# Side-chain preferences of an antibody Fv against an IS3 family transposase

## The covered surface

The antibody Fv covered two helical stretches and the adjoining loops of an IS3 family transposase from Mycoplasmopsis felis, a surface on which lysines and glutamates lay among aliphatic and aromatic side chains. All structures and binding changes described here were predicted computationally rather than observed.

Target sequence, possibly a single domain: MTSKLPKYSEIILQAFEETKERYGREKLSVYILQKYKKYINSSSLGRYMNILGLKCKVRQKKKEKN

Starting Fv: VH: QVQLVQSGAEVKKPGSSVKVSCKASGGSSDSLVISWVRQAPGQGLEYLGYIVFEYGYARYNQKFKGRVTITADKSTSTAYMELSSLRSEDTAVYYCARNADGDSSDYGPAYWGQGTMVTVSS VL: DVVMTQSPLSLPVTLGQPASISCRSSQSLQERYFGPALYWFQQRPGQSPRRLIYKASNRDSGVPDRFSGSGSGTDFTLKISRVEAEDVGVYYCMQNRFFPETFGQGTKLEIK

Modelled complex:
Amino acid sequence: MTSKLPKYSEIILQAFEETKERYGREKLSVYILQKYKKYINSSSLGRYMNILGLKCKVRQKKKEKN
Amino acid sequence: QVQLVQSGAEVKKPGSSVKVSCKASGGSSDSLVISWVRQAPGQGLEYLGYIVFEYGYARYNQKFKGRVTITADKSTSTAYMELSSLRSEDTAVYYCARNADGDSSDYGPAYWGQGTMVTVSS
Amino acid sequence: DVVMTQSPLSLPVTLGQPASISCRSSQSLQERYFGPALYWFQQRPGQSPRRLIYKASNRDSGVPDRFSGSGSGTDFTLKISRVEAEDVGVYYCMQNRFFPETFGQGTKLEIK
Repeated sequence: MTSKLPKYSEIILQAFEETKERYGREKLSVYILQKYKKYINSSSLGRYMNILGLKCKVRQKKKEKN
Repeated sequence: QVQLVQSGAEVKKPGSSVKVSCKASGGSSDSLVISWVRQAPGQGLEYLGYIVFEYGYARYNQKFKGRVTITADKSTSTAYMELSSLRSEDTAVYYCARNADGDSSDYGPAYWGQGTMVTVSS
Repeated sequence: DVVMTQSPLSLPVTLGQPASISCRSSQSLQERYFGPALYWFQQRPGQSPRRLIYKASNRDSGVPDRFSGSGSGTDFTLKISRVEAEDVGVYYCMQNRFFPETFGQGTKLEIK
């Protein structure tokens, strides 16, 4: 683990992919606790996601139907 | 050295409850997770659920919904599993298991307790 | 629930010979940033399970190097390069990609 990466970087990256890059910090925090059994409060998770460059995607199916 | 020590064997009547304890020592308590797994005589392993000590979050295999409760006492690093409305098919050795320290990518059960025999008989 | 299927269920092996145990899952166990969510446990007669392998191929500390794990997706293998008398017992695979965690039926290894 490099000194630049936040704590739990691999868990956060894995969980973000599994949630289709659509879960924000609050939903992702719950998902990580339930699957990976690690508690990361949503405030810290938001900072870690920022450092990792993770941005939530908007649902494309809903946009295409407009 | 990581150790998990479980409470002693129990003989119970159908319809009653049993509560098994599991005390963890020799590892970090900061990220302690205890899983519960049972093994009926001559059979394979069956997962009951887990508890995350830091947050007090427990999750249960839906097969046991309403009958299993998993709790923890952080001050003693002890987890408890209570199984209610016991039936003869609940006769099994009940194991606790804990996660490894350090590597957050290794999030599964790593170290096992000695097991607690629970016998349910009329 | 994910179904884990082991074969063979009974494995008689001549001392000093290799052994191979297959484990197949009903769903993929791949996790991009970790390794497959697949674990191997050994249970010697009368003892608690002991973890041998985590994330399909990583040996735990103190596990002899004659044990190796491999596989990806839905197909996984535990190999023992040279079986020793102390290897007698039942071997289980387990997955934890999907809750609840599920185990294979077990493979009983015996010296013939």

Numbering is sequential along each chain. Binder residues carry the prefix VH or VL, and unprefixed residues belong to the target. Each variant was made from, and compared with, the best design up to that point, called the working design.

## The light-chain loops and CDR-H3

The variant VH Y107→L / VL Y33→V scored level with the starting design. In CDR-H3, leucine lay against Y36 as the tyrosine had. In CDR-L1, valine exchanged contact with L13 for E10 and kept the backbone hydrogen bond to Q14, which requires no aromatic ring. Elsewhere, VH Y55 gained contacts with K38 and the Y39 backbone, perhaps offsetting a lost salt bridge between VL E101 and K37. Neither replacement was kept.

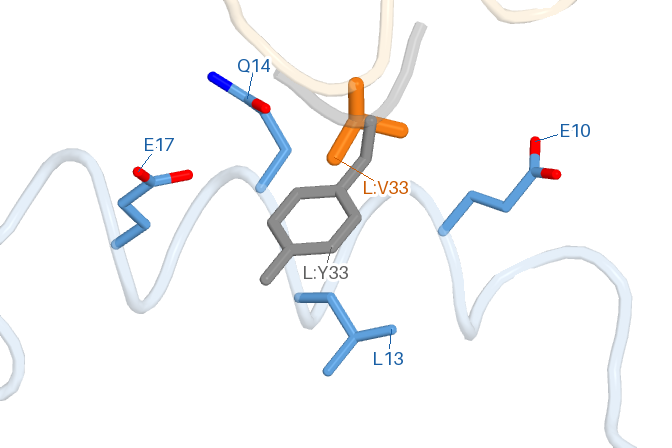
VL Y33→V beside target E10, L13, Q14 and E17, with the old side chain gray, the new one orange and target residues blue. Each close-up shows one of several predicted models, with close polar atoms joined by dashes; the text follows the consensus of the predictions, so the two can differ.

VL R97→Y, in CDR-L3, left predicted binding essentially unchanged. The arginine had hydrogen-bonded to K35 through its backbone while bringing a like charge close to that lysine. Tyrosine removed the charge, rested against K35 and hydrogen-bonded to E18, but the salt bridge from VL E31 to K35 disappeared. These effects may have cancelled, and arginine stayed.

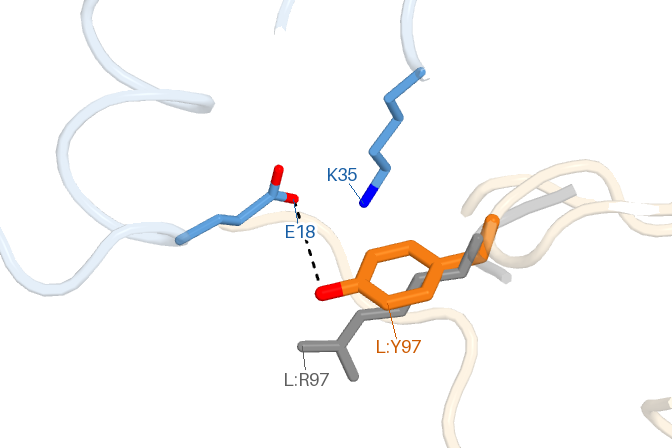
VL R97→Y with target E18 and K35.

VH Y107→S also performed about as well as the starting design in silico. The binder shifted, and packing against Y36 gave way to contact with K37 and a hydrogen bond to its backbone. The ring therefore seemed dispensable, although serine offered no advantage and was not adopted.

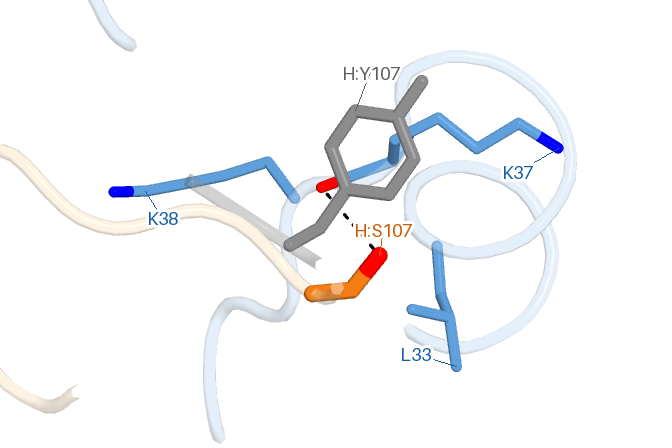
VH Y107→S near target L33, K37 and K38, with the old binder laid onto the new pose.

## Around L33, K38 and the first helix

VH V52→D, in CDR-H2, produced a large predicted loss and was discarded. Valine had sat against L33 and K37, whereas the variant could not be placed reliably on the target. Although aspartate might seem a good partner for lysine, this site probably called for a snug nonpolar fit against the leucine and the lysine's hydrocarbon stem, where burying a carboxylate would be costly.

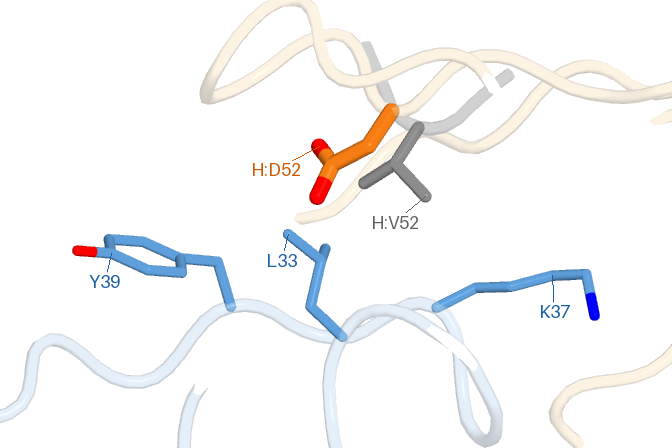
VH V52→D among target L33, K37 and Y39.

VH S31→N / VL R32→Y outperformed the starting design in silico. In CDR-H1, the longer asparagine settled against K38, which serine had only grazed. In CDR-L1, tyrosine stayed against E17 but gave up arginine's salt bridge to it and the backbone hydrogen bond to Q14. VH E54 also gained contact with Y39, while VL E31 lost contact with Q14. Closer packing on the K38 loop may have helped, but neither replacement was tested alone. Both entered the working design.

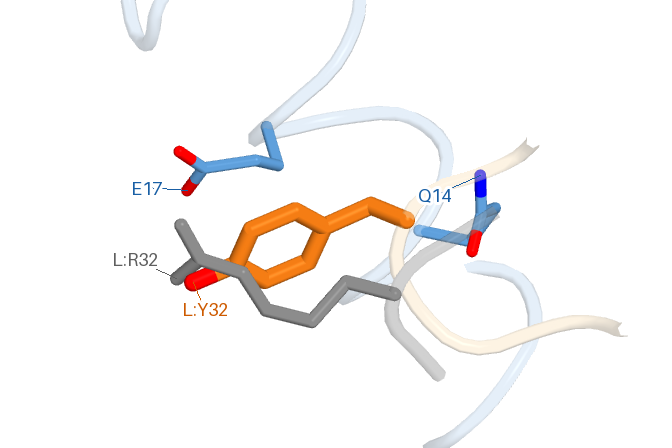
VL R32→Y beside target Q14 and E17.

## The surfaces around I11 and Q34

VH Y57→L / VH S104→Y was predicted to bind more weakly than the working design. VH Y57, in CDR-H2, had lain against L33 and Q34 and hydrogen-bonded to the latter, while VH S104, in CDR-H3, had touched I11. No dependable binding geometry emerged for the variant. Loss of the hydrogen bond or crowding near I11 could have been responsible, and the pair was dropped.

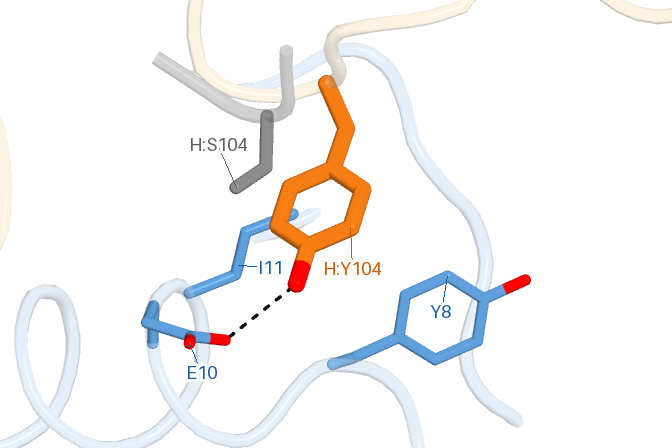
VH S104→Y near target Y8, E10 and I11.

VH S104→A made no appreciable difference to predicted binding. Alanine met I11 just as serine had, suggesting that a small side chain sufficed even without a hydroxyl. The working design retained serine.

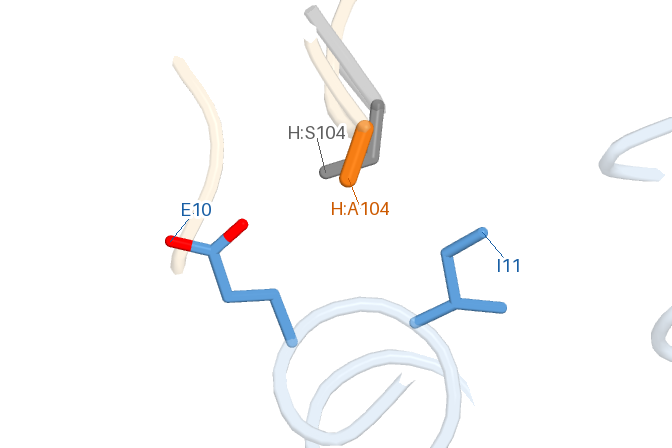
VH S104→A with target E10 and I11.

VL Y33→A / VL F34→P scored far below the working design and was rejected. The tyrosine had covered L13 and Q14, and the phenylalanine had spanned E10, I11, Q14 and Y36. Without them, the binder's position became uncertain. Removing both rings probably stripped away much of the packing, and proline may also have distorted CDR-L1, but the individual contributions could not be separated.

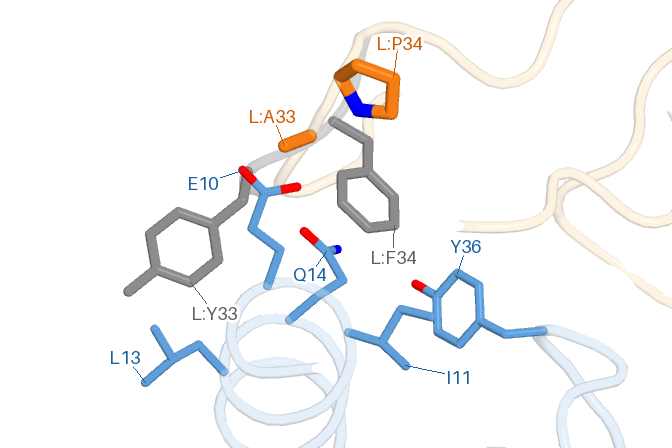
VL Y33→A / VL F34→P laid onto the earlier design's pose, with target E10, I11, L13, Q14 and Y36.

## The K38 loop and the E17 edge

VH N31→D / VH E54→Q was predicted to be neutral. Aspartate formed a salt bridge with K38 where asparagine had simply packed, while glutamine, in CDR-H2, retained little of glutamate's contact with Y39. VL Y32 and VL Y33 picked up contacts with E18 and E17, respectively. The new ion pair may have been offset by looser packing, or may have added little because water competes for exposed charges. Neither replacement was carried forward.

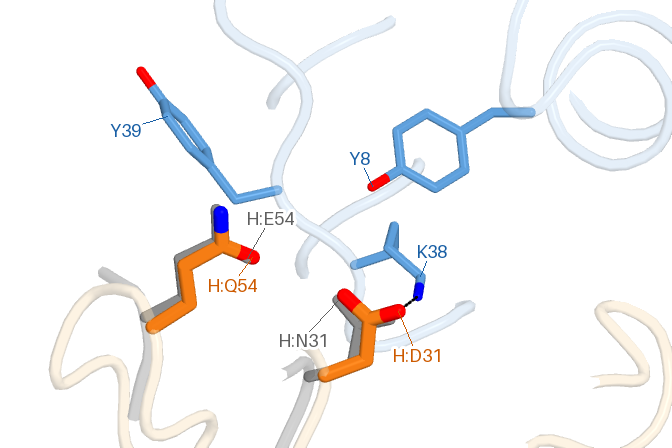
VH N31→D / VH E54→Q beside target Y8, K38 and Y39.

VL Y32→F scored on a par with the working design. Phenylalanine preserved the contact with E17, and its backbone hydrogen-bonded to Q14. The tyrosine hydroxyl thus appeared to contribute little, but tyrosine remained in place.

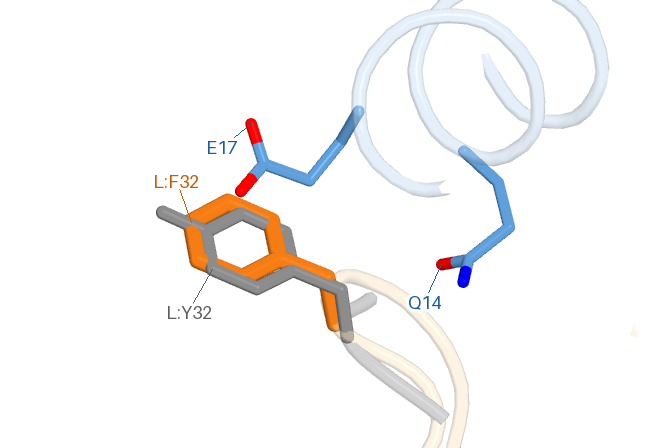
VL Y32→F with target Q14 and E17.

## The nonpolar patches at I11 and L33

VH S104→I was predicted to impair binding and was set aside. Isoleucine reached Y8 as well as I11, while VH E54 lost its contact with Y39. The added local contact did not explain the decline. Taken with the alanine and tyrosine variants, however, the result suggested that bulk here interfered with the seating of the binder.

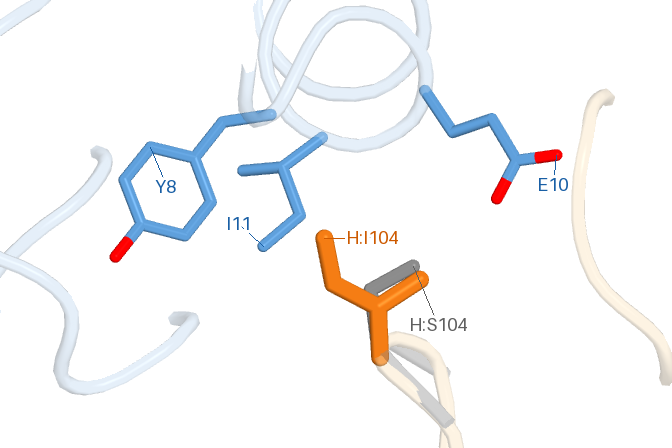
VH S104→I near target Y8, E10 and I11.

VH V52→L / VH E54→M underperformed by a wide margin in silico. Valine had rested against L33 and K37, and glutamate against Y39, but the variant had no reliable orientation. Leucine may have been too large for the valine's space, although methionine could also have contributed. Neither was kept.

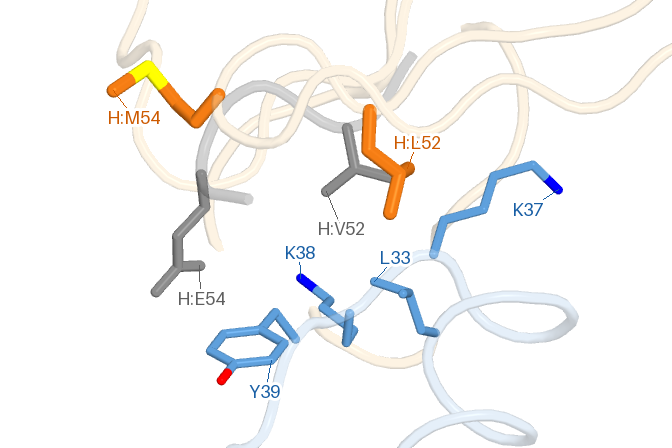
VH V52→L / VH E54→M with target L33, K37, K38 and Y39.

VL F34→L brought a predicted gain and joined the working design. Leucine touched the same residues as phenylalanine: E10, I11, Q14 and Y36. Around it, VH S104 reached Y8, VL Y33 reached E10 and VL E31 regained Q14, although VL E31 lost its salt bridge to K35 and VL Y32 parted from E17. The smaller, still hydrophobic side chain plausibly let neighbouring residues fit better against the helix.

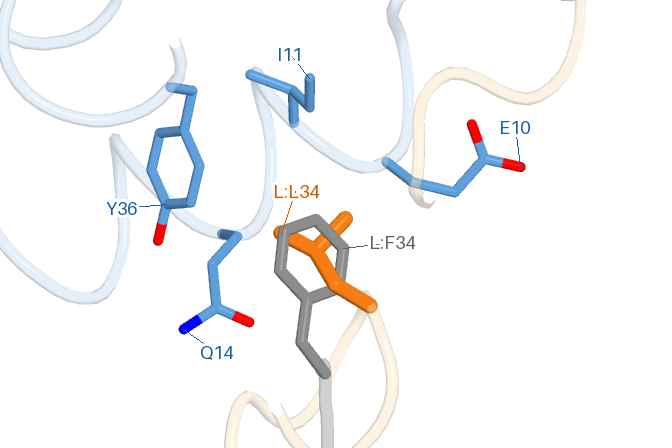
VL F34→L among target E10, I11, Q14 and Y36.

VH N31→V / VL L34→T was predicted to bind far more weakly and was discarded. Valine lost the contact with K38 and only brushed Y8 and K37, while threonine kept E10, I11 and Q14 but fell short of Y36. VL E31 recovered its salt bridge to K35, but VH Y55 left L33, and hydrogen bonds from VH R59 to the Q34 backbone and from VH S104 to E10 disappeared. Either replacement may have loosened the interface.

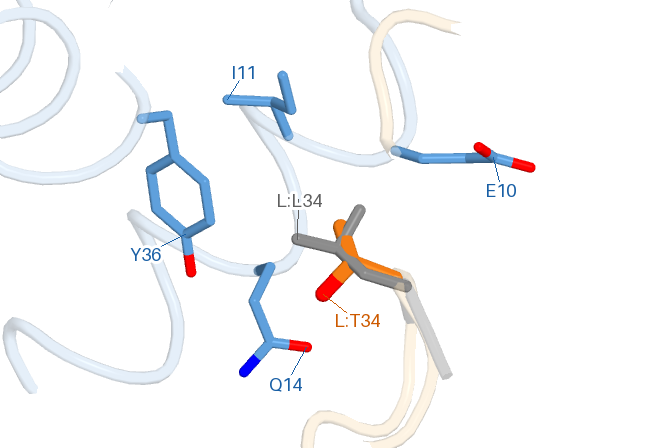
VL L34→T with target E10, I11, Q14 and Y36.

VH Y55→P, in CDR-H2, scored above the working design and was adopted. Proline met L33 and Y39 just as tyrosine had, so the contacts did not explain the gain. Its restricted backbone may have held the loop in a favorable shape.

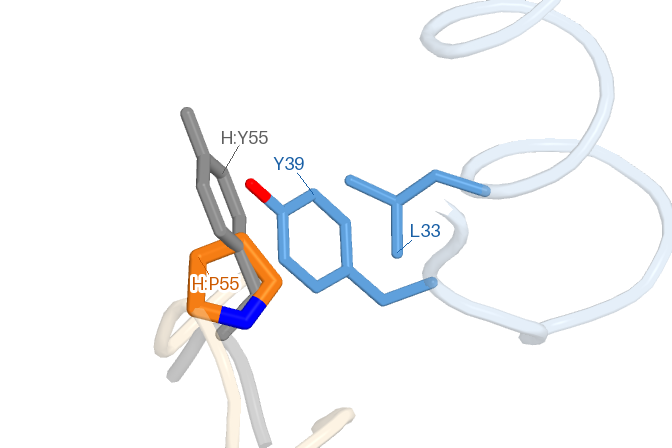
VH Y55→P beside target L33 and Y39.

## The interface as a whole

The best design carried VH S31→N / VH Y55→P / VL R32→Y / VL F34→L. It scored far above the starting design, and its interface was predicted with confidence.

Final Fv: VH: QVQLVQSGAEVKKPGSSVKVSCKASGGSSDNLVISWVRQAPGQGLEYLGYIVFEPGYARYNQKFKGRVTITADKSTSTAYMELSSLRSEDTAVYYCARNADGDSSDYGPAYWGQGTMVTVSS VL: DVVMTQSPLSLPVTLGQPASISCRSSQSLQEYYLGPALYWFQQRPGQSPRRLIYKASNRDSGVPDRFSGSGSGTDFTLKISRVEAEDVGVYYCMQNRFFPETFGQGTKLEIK

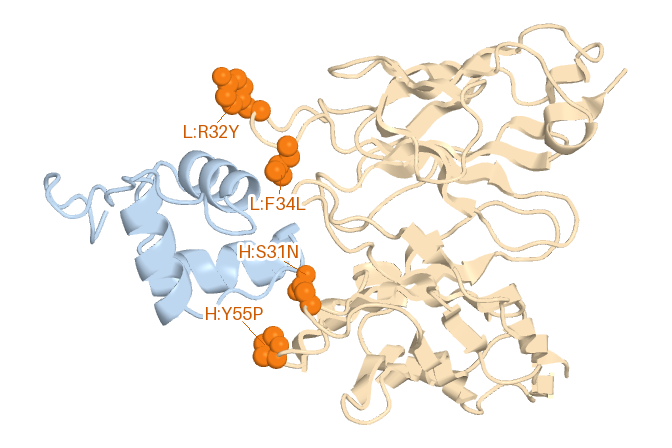
The final complex, with the target pale blue, the binder pale orange and the side chains that differ from the start as orange spheres.

The predictions favored close-fitting nonpolar side chains on two patches. Around L33, K37 and Y39, these were valine at VH 52 and proline at VH 55, flanked by VH Y50, VH Y57 and VH R59 on Q34 and by a salt bridge from VL E101 to K37. Across I11, Q14 and Y36, leucine was preferred to phenylalanine at VL 34, with VL Y33 alongside and a small serine or alanine at VH 104. The edges were more permissive, accepting asparagine or aspartate at VH 31 and tyrosine or phenylalanine at VL 32, and salt bridges were a poor guide to rank. The predictions disfavored a negative charge at VH 52 and bulk at VH 104. Less certainly, because these replacements came in pairs, they also argued against enlarging VH 52 or placing proline or threonine at VL 34.